# An antibody Fv against a head-tail adaptor protein

The binder covered a face of the head-tail adaptor protein formed by several strands and their adjoining loops. Lysines and arginines were plentiful on this surface, with aromatic side chains set among them. All structures and binding effects described here were computed, and none was measured.

Target sequence, possibly a single domain of the protein: MNPGKLDKRLTFQIKDDDARGPDGDPIEGYKDSFTVWGSFTFLKGRKYFEAAAANSEIQGETEIRYRADVNADMKIKYKNVIYDIISAVPTEKHTLSIMWKRGGMNG

Starting Fv: VH: EVQLQQSGPELVKPGASVKISCKASGYTFTRGDMNWVKQSHGKSLEWIGDIDPELGLVSYNQKFKARATLTVDKSSSTAYMELRSLTSEDSAVYYCVKELFDYESEELEDVWGTGTTVTVSS VL: DIVMTQSPASLAVSLGQRATISCRASKSLNGYGDNNLHWYQQKPGQPPKLLIYLASKLQSGVPVRFSGSGSGTDFTLNIHPVEEEDVATYYCQHMTSSTVTFGSGTKLEIK

Predicted complex (target, then binder):
Amino acid sequence: MNPGKLDKRLTFQIKDDDARGPDGDPIEGYKDSFTVWGSFTFLKGRKYFEAAAANSEIQGETEIRYRADVNADMKIKYKNVIYDIISAVPTEKHTLSIMWKRGGMNG
Amino acid sequence: EVQLQQSGPELVKPGASVKISCKASGYTFTRGDMNWVKQSHGKSLEWIGDIDPELGLVSYNQKFKARATLTVDKSSSTAYMELRSLTSEDSAVYYCVKELFDYESEELEDVWGTGTTVTVSS
Amino acid sequence: DIVMTQSPASLAVSLGQRATISCRASKSLNGYGDNNLHWYQQKPGQPPKLLIYLASKLQSGVPVRFSGSGSGTDFTLNIHPVEEEDVATYYCQHMTSSTVTFGSGTKLEIK
């Protein structure tokens, strides 16, 4: 664990089964669940090229303290931007390594 | 010891803009968020927004979103808050506030700037 | 948005007695055990000073007569015993990844 790297406030979102559109139709929606400290880093340099060469959509990585309730059905909100979780894998340091991409781009 | 030195007091006219600086020393500038907080005389604290100094990503309080701009200059370890279209209601003390969390000790440390008094006079 | 309701607005307490300050959130502040609620003390002419973080953790250098408790929607700052140096305004604060909200403050006086 690198002290000082887990210094960003990250909000995790879960699916909101009660989400509705303007007409009252059920829609896919998410709601805030919990906020924890973690790292938030865009892939750069060699890691970026490795992800691109693998045709991976991974754009960044997050590390938080280990918890069992994080999975790829959830999202990360940071500074009002939503990121899609691609994977969440335990580490040897009792943390959770999360790979993500920026949520869907219009167009 | 982390220190945040803010620019000095501002006396401005209604409709003008002000840009307040907050120079950081004693830590890695890109670590943690820089927050900006307003305190009007006799009123509670209002959060204006925060900025991730590494990524430049910003969150704003909706009340200030149309008139506030947060920026950083990493080379000088300085954060800036610009507030436009000032009115007498913007007369306040403005603070920059750095959040520092130490994972190993699980200690949160807030470092508050020296404060910048803005007076909007007709 | 979450509204933080702080009570009372002012409080007068005899030296040596207990002061109890309440902060209530309009919605639960944690979905699963996290309490991003903090308490600040502000003396006239000074910036606020962090007392309690994560609902109950005492900041380094803060006297043990300050304590915090609570979860979900109801949070409490206790000062026992109250001393003259505790005359100040106290604020609760909640933060997420995109918002920070302060309570309206509680002014503590010695009667």

Residues are numbered sequentially along each chain, without a standard antibody scheme. Each candidate was made from the best design so far and compared with it.

## The heavy-chain loops and their light-chain neighbors

With isoleucine in place of heavy-chain Val58, computed binding went up. Both side chains only grazed target Lys79 from CDR-H2, so the contacts did not explain the gain. The mutation was carried forward.

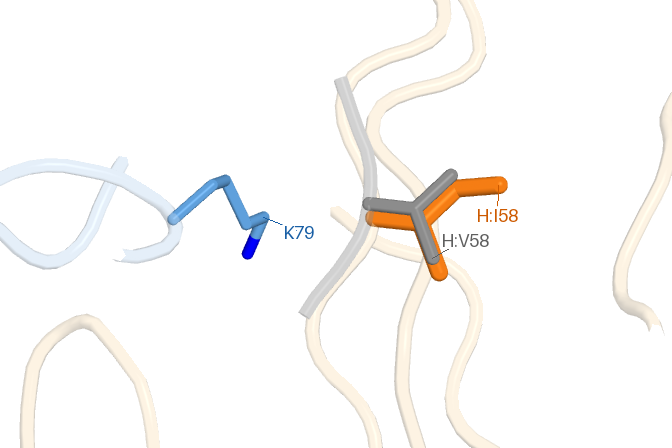
Isoleucine (orange) in place of heavy-chain Val58 (gray), with target Lys79 (blue). Each close-up shows one of several predicted models, with close polar atoms joined by dashes; the description keeps to bonds found in a majority of the models.

Aspartate in place of heavy-chain Glu106, together with histidine in place of light-chain Gln59, left predicted binding about level. The shorter acid in CDR-H3 kept the salt bridge to target Arg65 but no longer packed against it, and neither light-chain residue made steady contact. Elsewhere, light-chain Asp34 gained a salt bridge to target Arg67, while heavy-chain Glu54 lost its bridge to target Lys8. Neither mutation was retained.

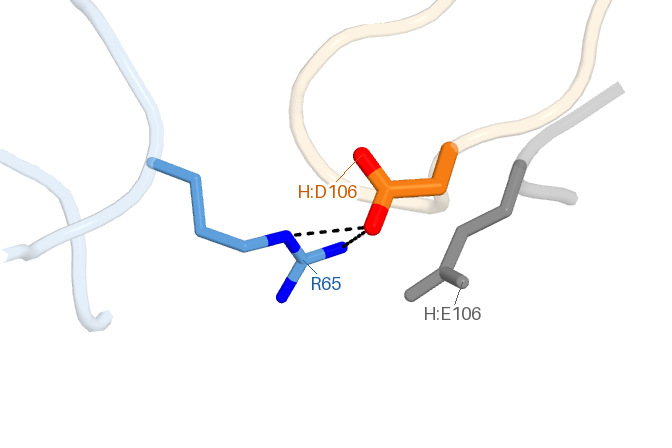
Aspartate in place of heavy-chain Glu106, with target Arg65.

A candidate with tryptophan in place of heavy-chain Arg31 and leucine in place of heavy-chain Phe101 was far less likely to bind, by the model, and was dropped. Arg31 had only brushed target Gly4 and Lys5, whereas Phe101 had rested against target Trp37. No reliable complex emerged. The loss of aromatic packing or the new bulk in CDR-H1 could have been responsible.

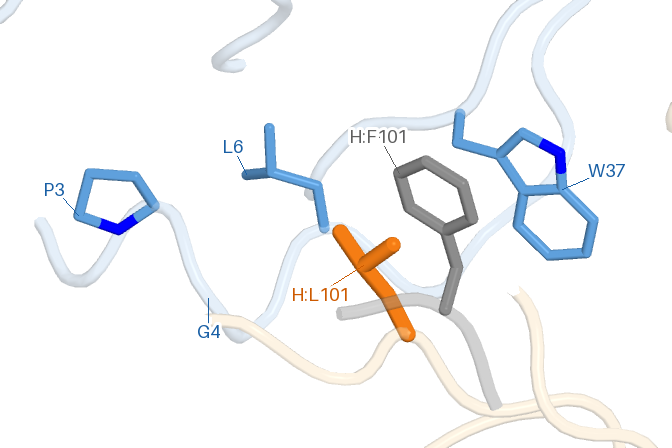
Leucine in place of heavy-chain Phe101, laid onto the earlier pose, with target Leu6 and Trp37.

Leucine in place of heavy-chain Gly32 and asparagine in place of heavy-chain Ser59 came out far behind in the prediction, and both were discarded. The glycine had made slight contact with target Asp7, and the serine with target Lys79 and Asn80. The candidate could not be placed with confidence. CDR-H1 may have lacked room for leucine, although the asparagine was not tested separately.

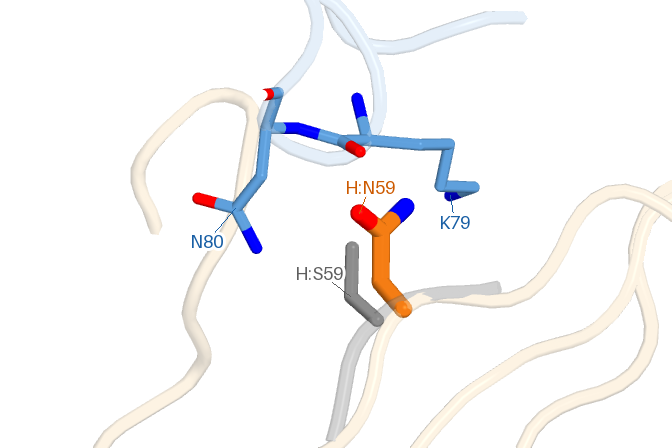
Asparagine in place of heavy-chain Ser59, laid onto the earlier pose, with target Lys79 and Asn80.

With tyrosine in place of heavy-chain Asp33 and asparagine in place of light-chain Tyr32, predicted binding was much weaker. The aspartate had formed a salt bridge with target Lys79 and a hydrogen bond with target Tyr78. The original tyrosine had lain against target Val36, Arg65 and Arg67 and hydrogen-bonded to the backbone of target Tyr66. Removing either the charge or the ring might explain why no dependable pose was found, and the pair was rejected.

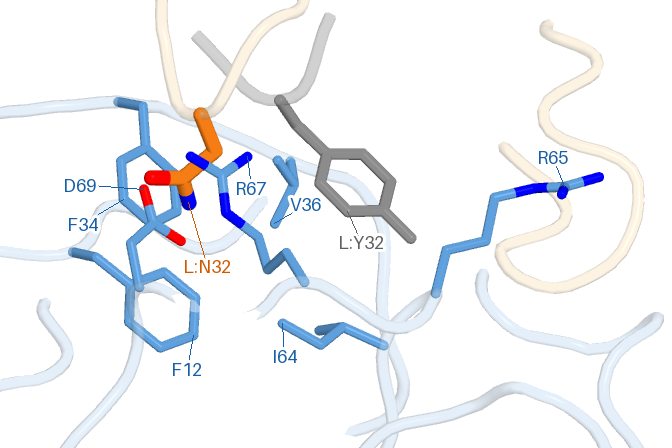
Asparagine in place of light-chain Tyr32, laid onto the earlier pose, with target Val36, Arg65 and Arg67.

Glycine in place of heavy-chain Arg31 made little difference to computed binding and was not adopted. A glancing contact with target Gly4 and Lys5 became an equally light one with target Leu6. The arginine therefore seemed dispensable, suggesting that the earlier tryptophan candidate had suffered from added bulk or from losing heavy-chain Phe101.

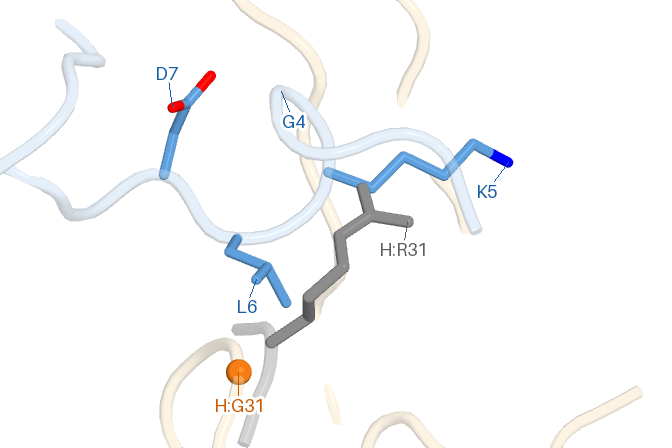
Glycine in place of heavy-chain Arg31, with target Gly4, Lys5, Leu6 and Asp7.

## CDR-L3 and the surface around target Thr11 and Lys79

A candidate carrying tyrosine in place of light-chain Ser97 and threonine in place of light-chain Ser98 was expected to be a much weaker binder and was set aside. Ser97 had fitted against target Leu10 and Thr11, hydrogen-bonding to Thr11 through backbone and side chain and also to the backbone of target Lys77. Ser98 had hydrogen-bonded to target Asn80. The binding mode became uncertain, perhaps because tyrosine holds its hydroxyl too far out to stand in for serine.

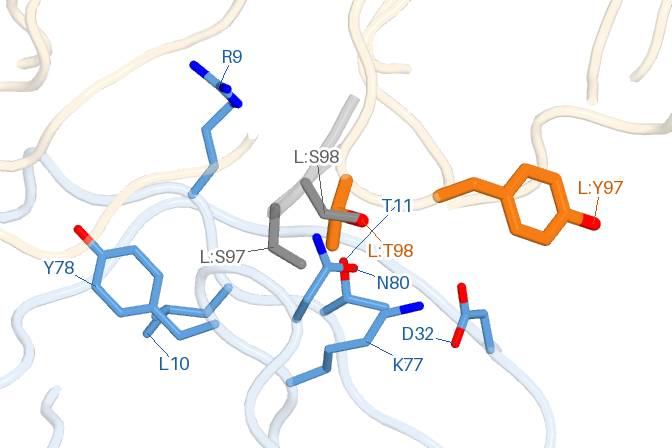
Tyrosine and threonine in place of light-chain Ser97 and Ser98, laid onto the earlier pose, with target Thr11, Lys77 and Asn80.

Computed binding went down sharply with isoleucine in place of heavy-chain Asp33 and glutamine in place of heavy-chain Ser59. Isoleucine could reproduce neither the salt bridge to target Lys79 nor the hydrogen bond to target Tyr78, while the serine had only skimmed target Lys79 and Asn80. The acid was thus the likelier loss, though the glutamine could have contributed. The candidate had no trustworthy pose and was not kept.

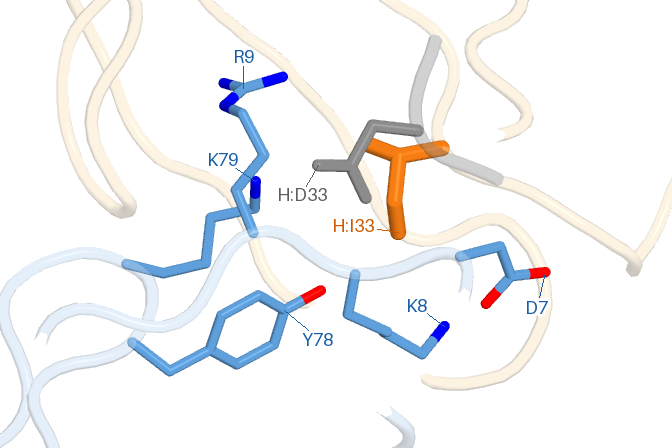
Isoleucine in place of heavy-chain Asp33, laid onto the earlier pose, with target Arg9, Tyr78 and Lys79.

Valine in place of light-chain Ser97, on its own, made the Fv far less likely to bind, by the model. Valine is branched and lacks the hydroxyl that had reached target Thr11 and the backbone of target Lys77, and no convincing complex was obtained. This single mutation suggested that the site needed a small polar side chain, and the serine stayed.

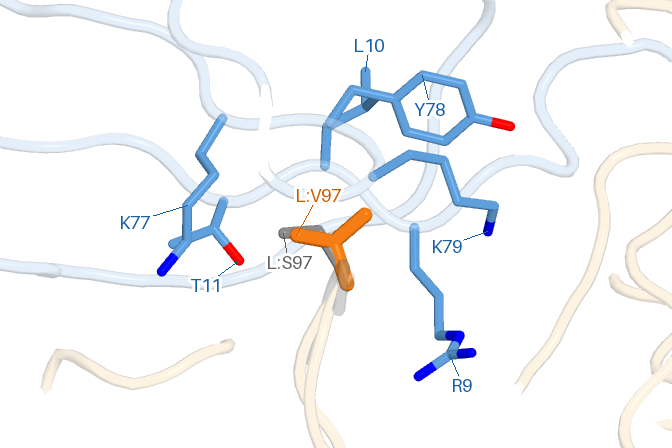
Valine in place of light-chain Ser97, with target Leu10, Thr11 and Lys77.

Lysine in place of light-chain Asn36, combined with isoleucine in place of light-chain Ser97, gave weaker predicted binding and was discarded. The lysine leaned on target Thr35 without the asparagine's hydrogen bond to its backbone. The isoleucine packed against target Thr11, Lys77 and Tyr78 but made none of the serine's hydrogen bonds. The Fv also shifted, separating heavy-chain Asp33 from its hydrogen bond to target Tyr78 and heavy-chain Asp50 from its salt bridge to target Arg9. Packing apparently did not make up for the polar contacts, although it was unclear why the decline was milder than with valine.

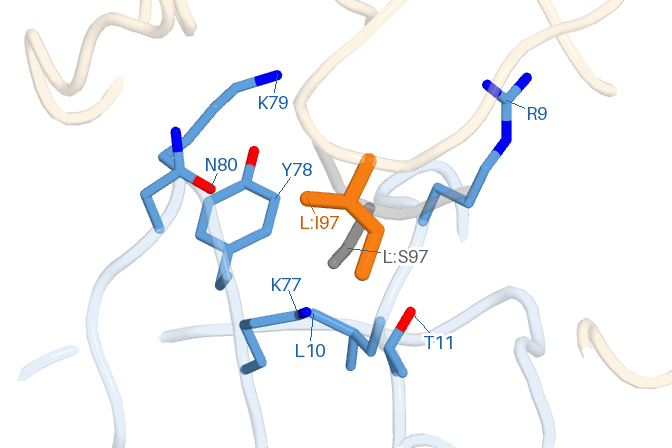
Isoleucine in place of light-chain Ser97, with target Thr11, Lys77 and Tyr78.

## CDR-H2 over target Tyr78 and Lys79

Glutamate in place of heavy-chain Leu57 came out far behind in the prediction and was rejected. The leucine had covered target Tyr78 and Lys79, and with glutamate the model found no well-defined pose. Despite the nearby positive charge, this position seemed to need a nonpolar surface, which can lie along an aromatic ring and the hydrocarbon stem of a lysine.

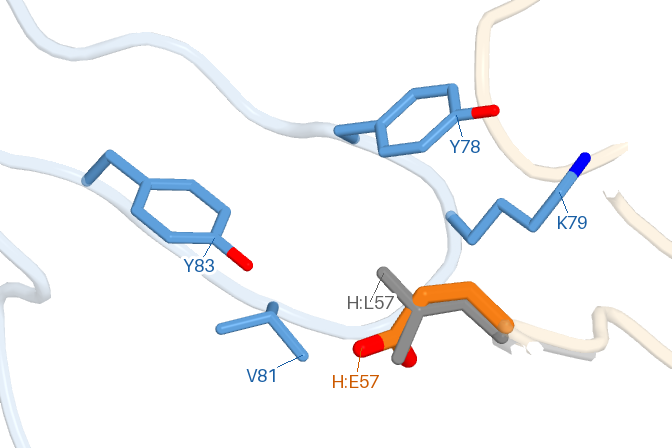
Glutamate in place of heavy-chain Leu57, with target Tyr78 and Lys79.

With glycine in place of heavy-chain Leu57 and histidine in place of light-chain Gly31, computed binding went down steeply. The new glycine left target Tyr78 and scarcely reached target Lys79. The histidine packed and hydrogen-bonded with target Ser33, where the original residue had just skirted target Phe34 and Arg67, and light-chain Tyr32 gained a backbone hydrogen bond to Arg67. The lost leucine packing plausibly outweighed these additions, and neither mutation was kept.

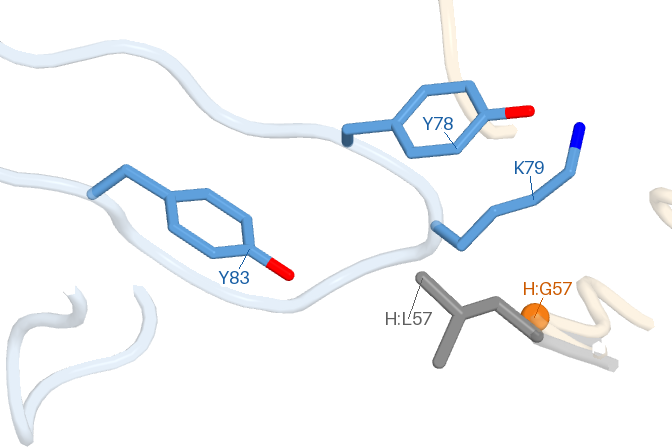
Glycine in place of heavy-chain Leu57, with target Tyr78 and Lys79.

Isoleucine in place of heavy-chain Leu57 and glutamate in place of heavy-chain Tyr103 produced a near tie in the prediction. Isoleucine preserved the packing on target Tyr78 and Lys79, consistent with a need for hydrophobic bulk. The tyrosine had been loosely associated with target Arg65 and Thr95, whereas the glutamate packed against target Leu6 and Arg65 and bound Arg65 by a salt bridge and a backbone hydrogen bond. CDR-L3 gained contacts with target Arg9 and Lys79, but light-chain Ser97 lost a hydrogen bond to target Thr11, and heavy-chain Leu55 left target Phe40. The best design so far was unchanged.

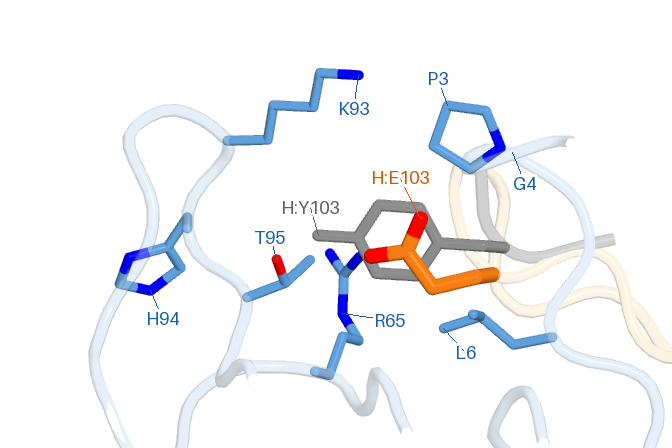
Glutamate in place of heavy-chain Tyr103, with target Leu6, Arg65 and Thr95.

## CDR-H3 and CDR-L1

Aspartate in place of heavy-chain Glu106 and phenylalanine in place of heavy-chain Glu109 gave stronger predicted binding, and both were carried forward. The aspartate again kept only the salt bridge to target Arg65. The phenylalanine packed against target Met1, where the glutamate had made no lasting contact. Salt bridges appeared between heavy-chain Asp33 and target Arg9 and between light-chain Asp34 and target Arg67, and light-chain Ser98 hydrogen-bonded to the backbone of target Asn80. Meanwhile, heavy-chain Asp33 and Leu55 released target Tyr78 and Phe40, respectively. The aspartate's earlier neutral pairing pointed toward the phenylalanine, but no candidate isolated it.

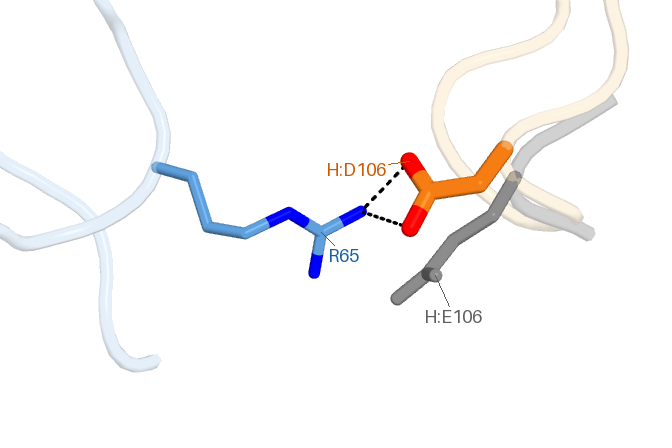
Aspartate in place of heavy-chain Glu106, with target Arg65.

A candidate with leucine in place of heavy-chain Asp110 and threonine in place of light-chain Asn30 was more likely to bind, by the model, and became the best design so far. Heavy-chain position 110 made no steady contact in either form, and the threonine merely extended a faint contact with target Ser33 to Phe34. Heavy-chain Phe101 gained packing on target Asp7 and light-chain Ser98 a hydrogen bond to target Asn80, while light-chain Asn36 lost its bond to the target Thr35 backbone. These small changes did not clearly explain the gain.

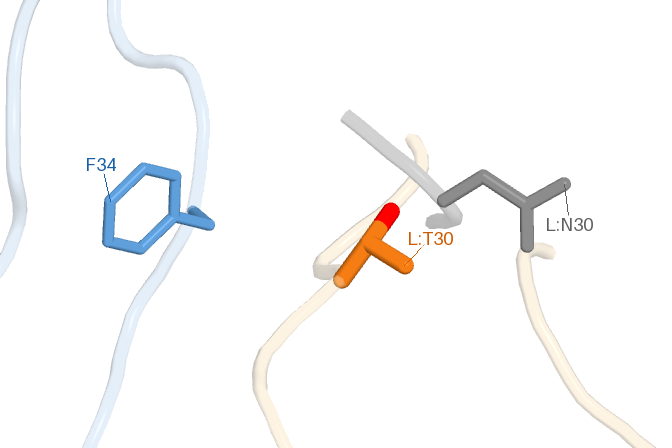
Threonine in place of light-chain Asn30, with target Phe34.

## CDR-H1 beside target Arg9 and Lys79

With asparagine in place of heavy-chain Asp33 and leucine in place of light-chain Asp34, the Fv was expected to be a far weaker binder. The heavy-chain acid had bridged target Arg9 and Lys79, while the light-chain acid had only grazed target Val36. Removing negative charge opposite this basic surface may explain why the pose could not be resolved. The candidate was dropped.

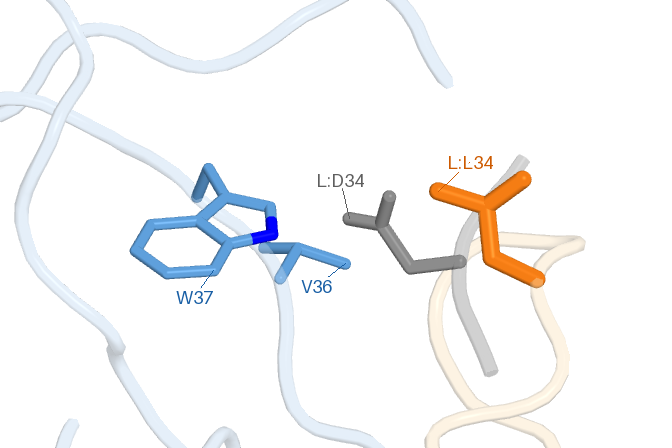
Leucine in place of light-chain Asp34, laid onto the earlier pose, with target Val36 and Trp37.

Asparagine in place of heavy-chain Asp33, paired with aspartate in place of light-chain Gly31, came out behind in the prediction and was not retained. The asparagine made a hydrogen bond to target Lys79 instead of the salt bridges to Arg9 and Lys79, and heavy-chain Glu99 stopped packing against target Trp37. The new aspartate settled against target Phe34, which glycine had hardly reached, and formed a salt bridge with target Arg67. That added charge may have softened the decline without replacing the one lost from CDR-H1.

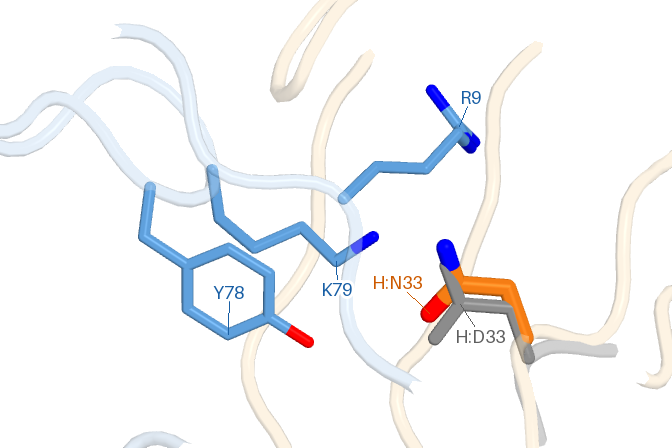
Asparagine in place of heavy-chain Asp33, with target Arg9, Tyr78 and Lys79.

## The interface as a whole

The best design overall carried heavy-chain Ile58, Asp106, Phe109 and Leu110 and light-chain Thr30. Its predicted binding was much stronger than that of the starting Fv, and its interface was modelled with confidence.

Final Fv: VH: EVQLQQSGPELVKPGASVKISCKASGYTFTRGDMNWVKQSHGKSLEWIGDIDPELGLISYNQKFKARATLTVDKSSSTAYMELRSLTSEDSAVYYCVKELFDYESDELFLVWGTGTTVTVSS VL: DIVMTQSPASLAVSLGQRATISCRASKSLTGYGDNNLHWYQQKPGQPPKLLIYLASKLQSGVPVRFSGSGSGTDFTLNIHPVEEEDVATYYCQHMTSSTVTFGSGTKLEIK

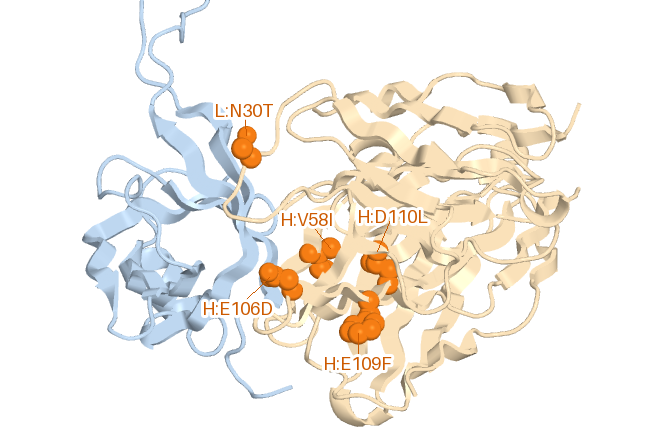
The final complex, with the target in pale blue, the binder in pale orange and the side chains that differ from the start as orange spheres.

The predictions favored acids facing the target's basic residues. Heavy-chain Asp33 and Asp50 paired with target Arg9 and Lys79, heavy-chain Glu99 with Arg9, heavy-chain Asp52 and Glu54 with Lys8, and heavy-chain Asp106 with Arg65. Every candidate lacking heavy-chain Asp33 fell behind, although each carried a second mutation.

They also favored hydrophobic cover for the target's aromatic residues. Leucine or isoleucine suited heavy-chain position 57 over target Tyr78 and Lys79, while heavy-chain Leu55 lay against target Phe42, and heavy-chain Phe101 and Leu108 against target Trp37. In CDR-L3, the preference was for serine at light-chain position 97, hydrogen-bonded to target Thr11 and the Lys77 backbone.

The predicted gains came with mutations at the margins, often for unclear reasons, and left this core in place. The predictions argued against neutralizing heavy-chain Asp33, placing an acid or glycine at heavy-chain position 57, and giving light-chain position 97 a bulkier or nonpolar side chain.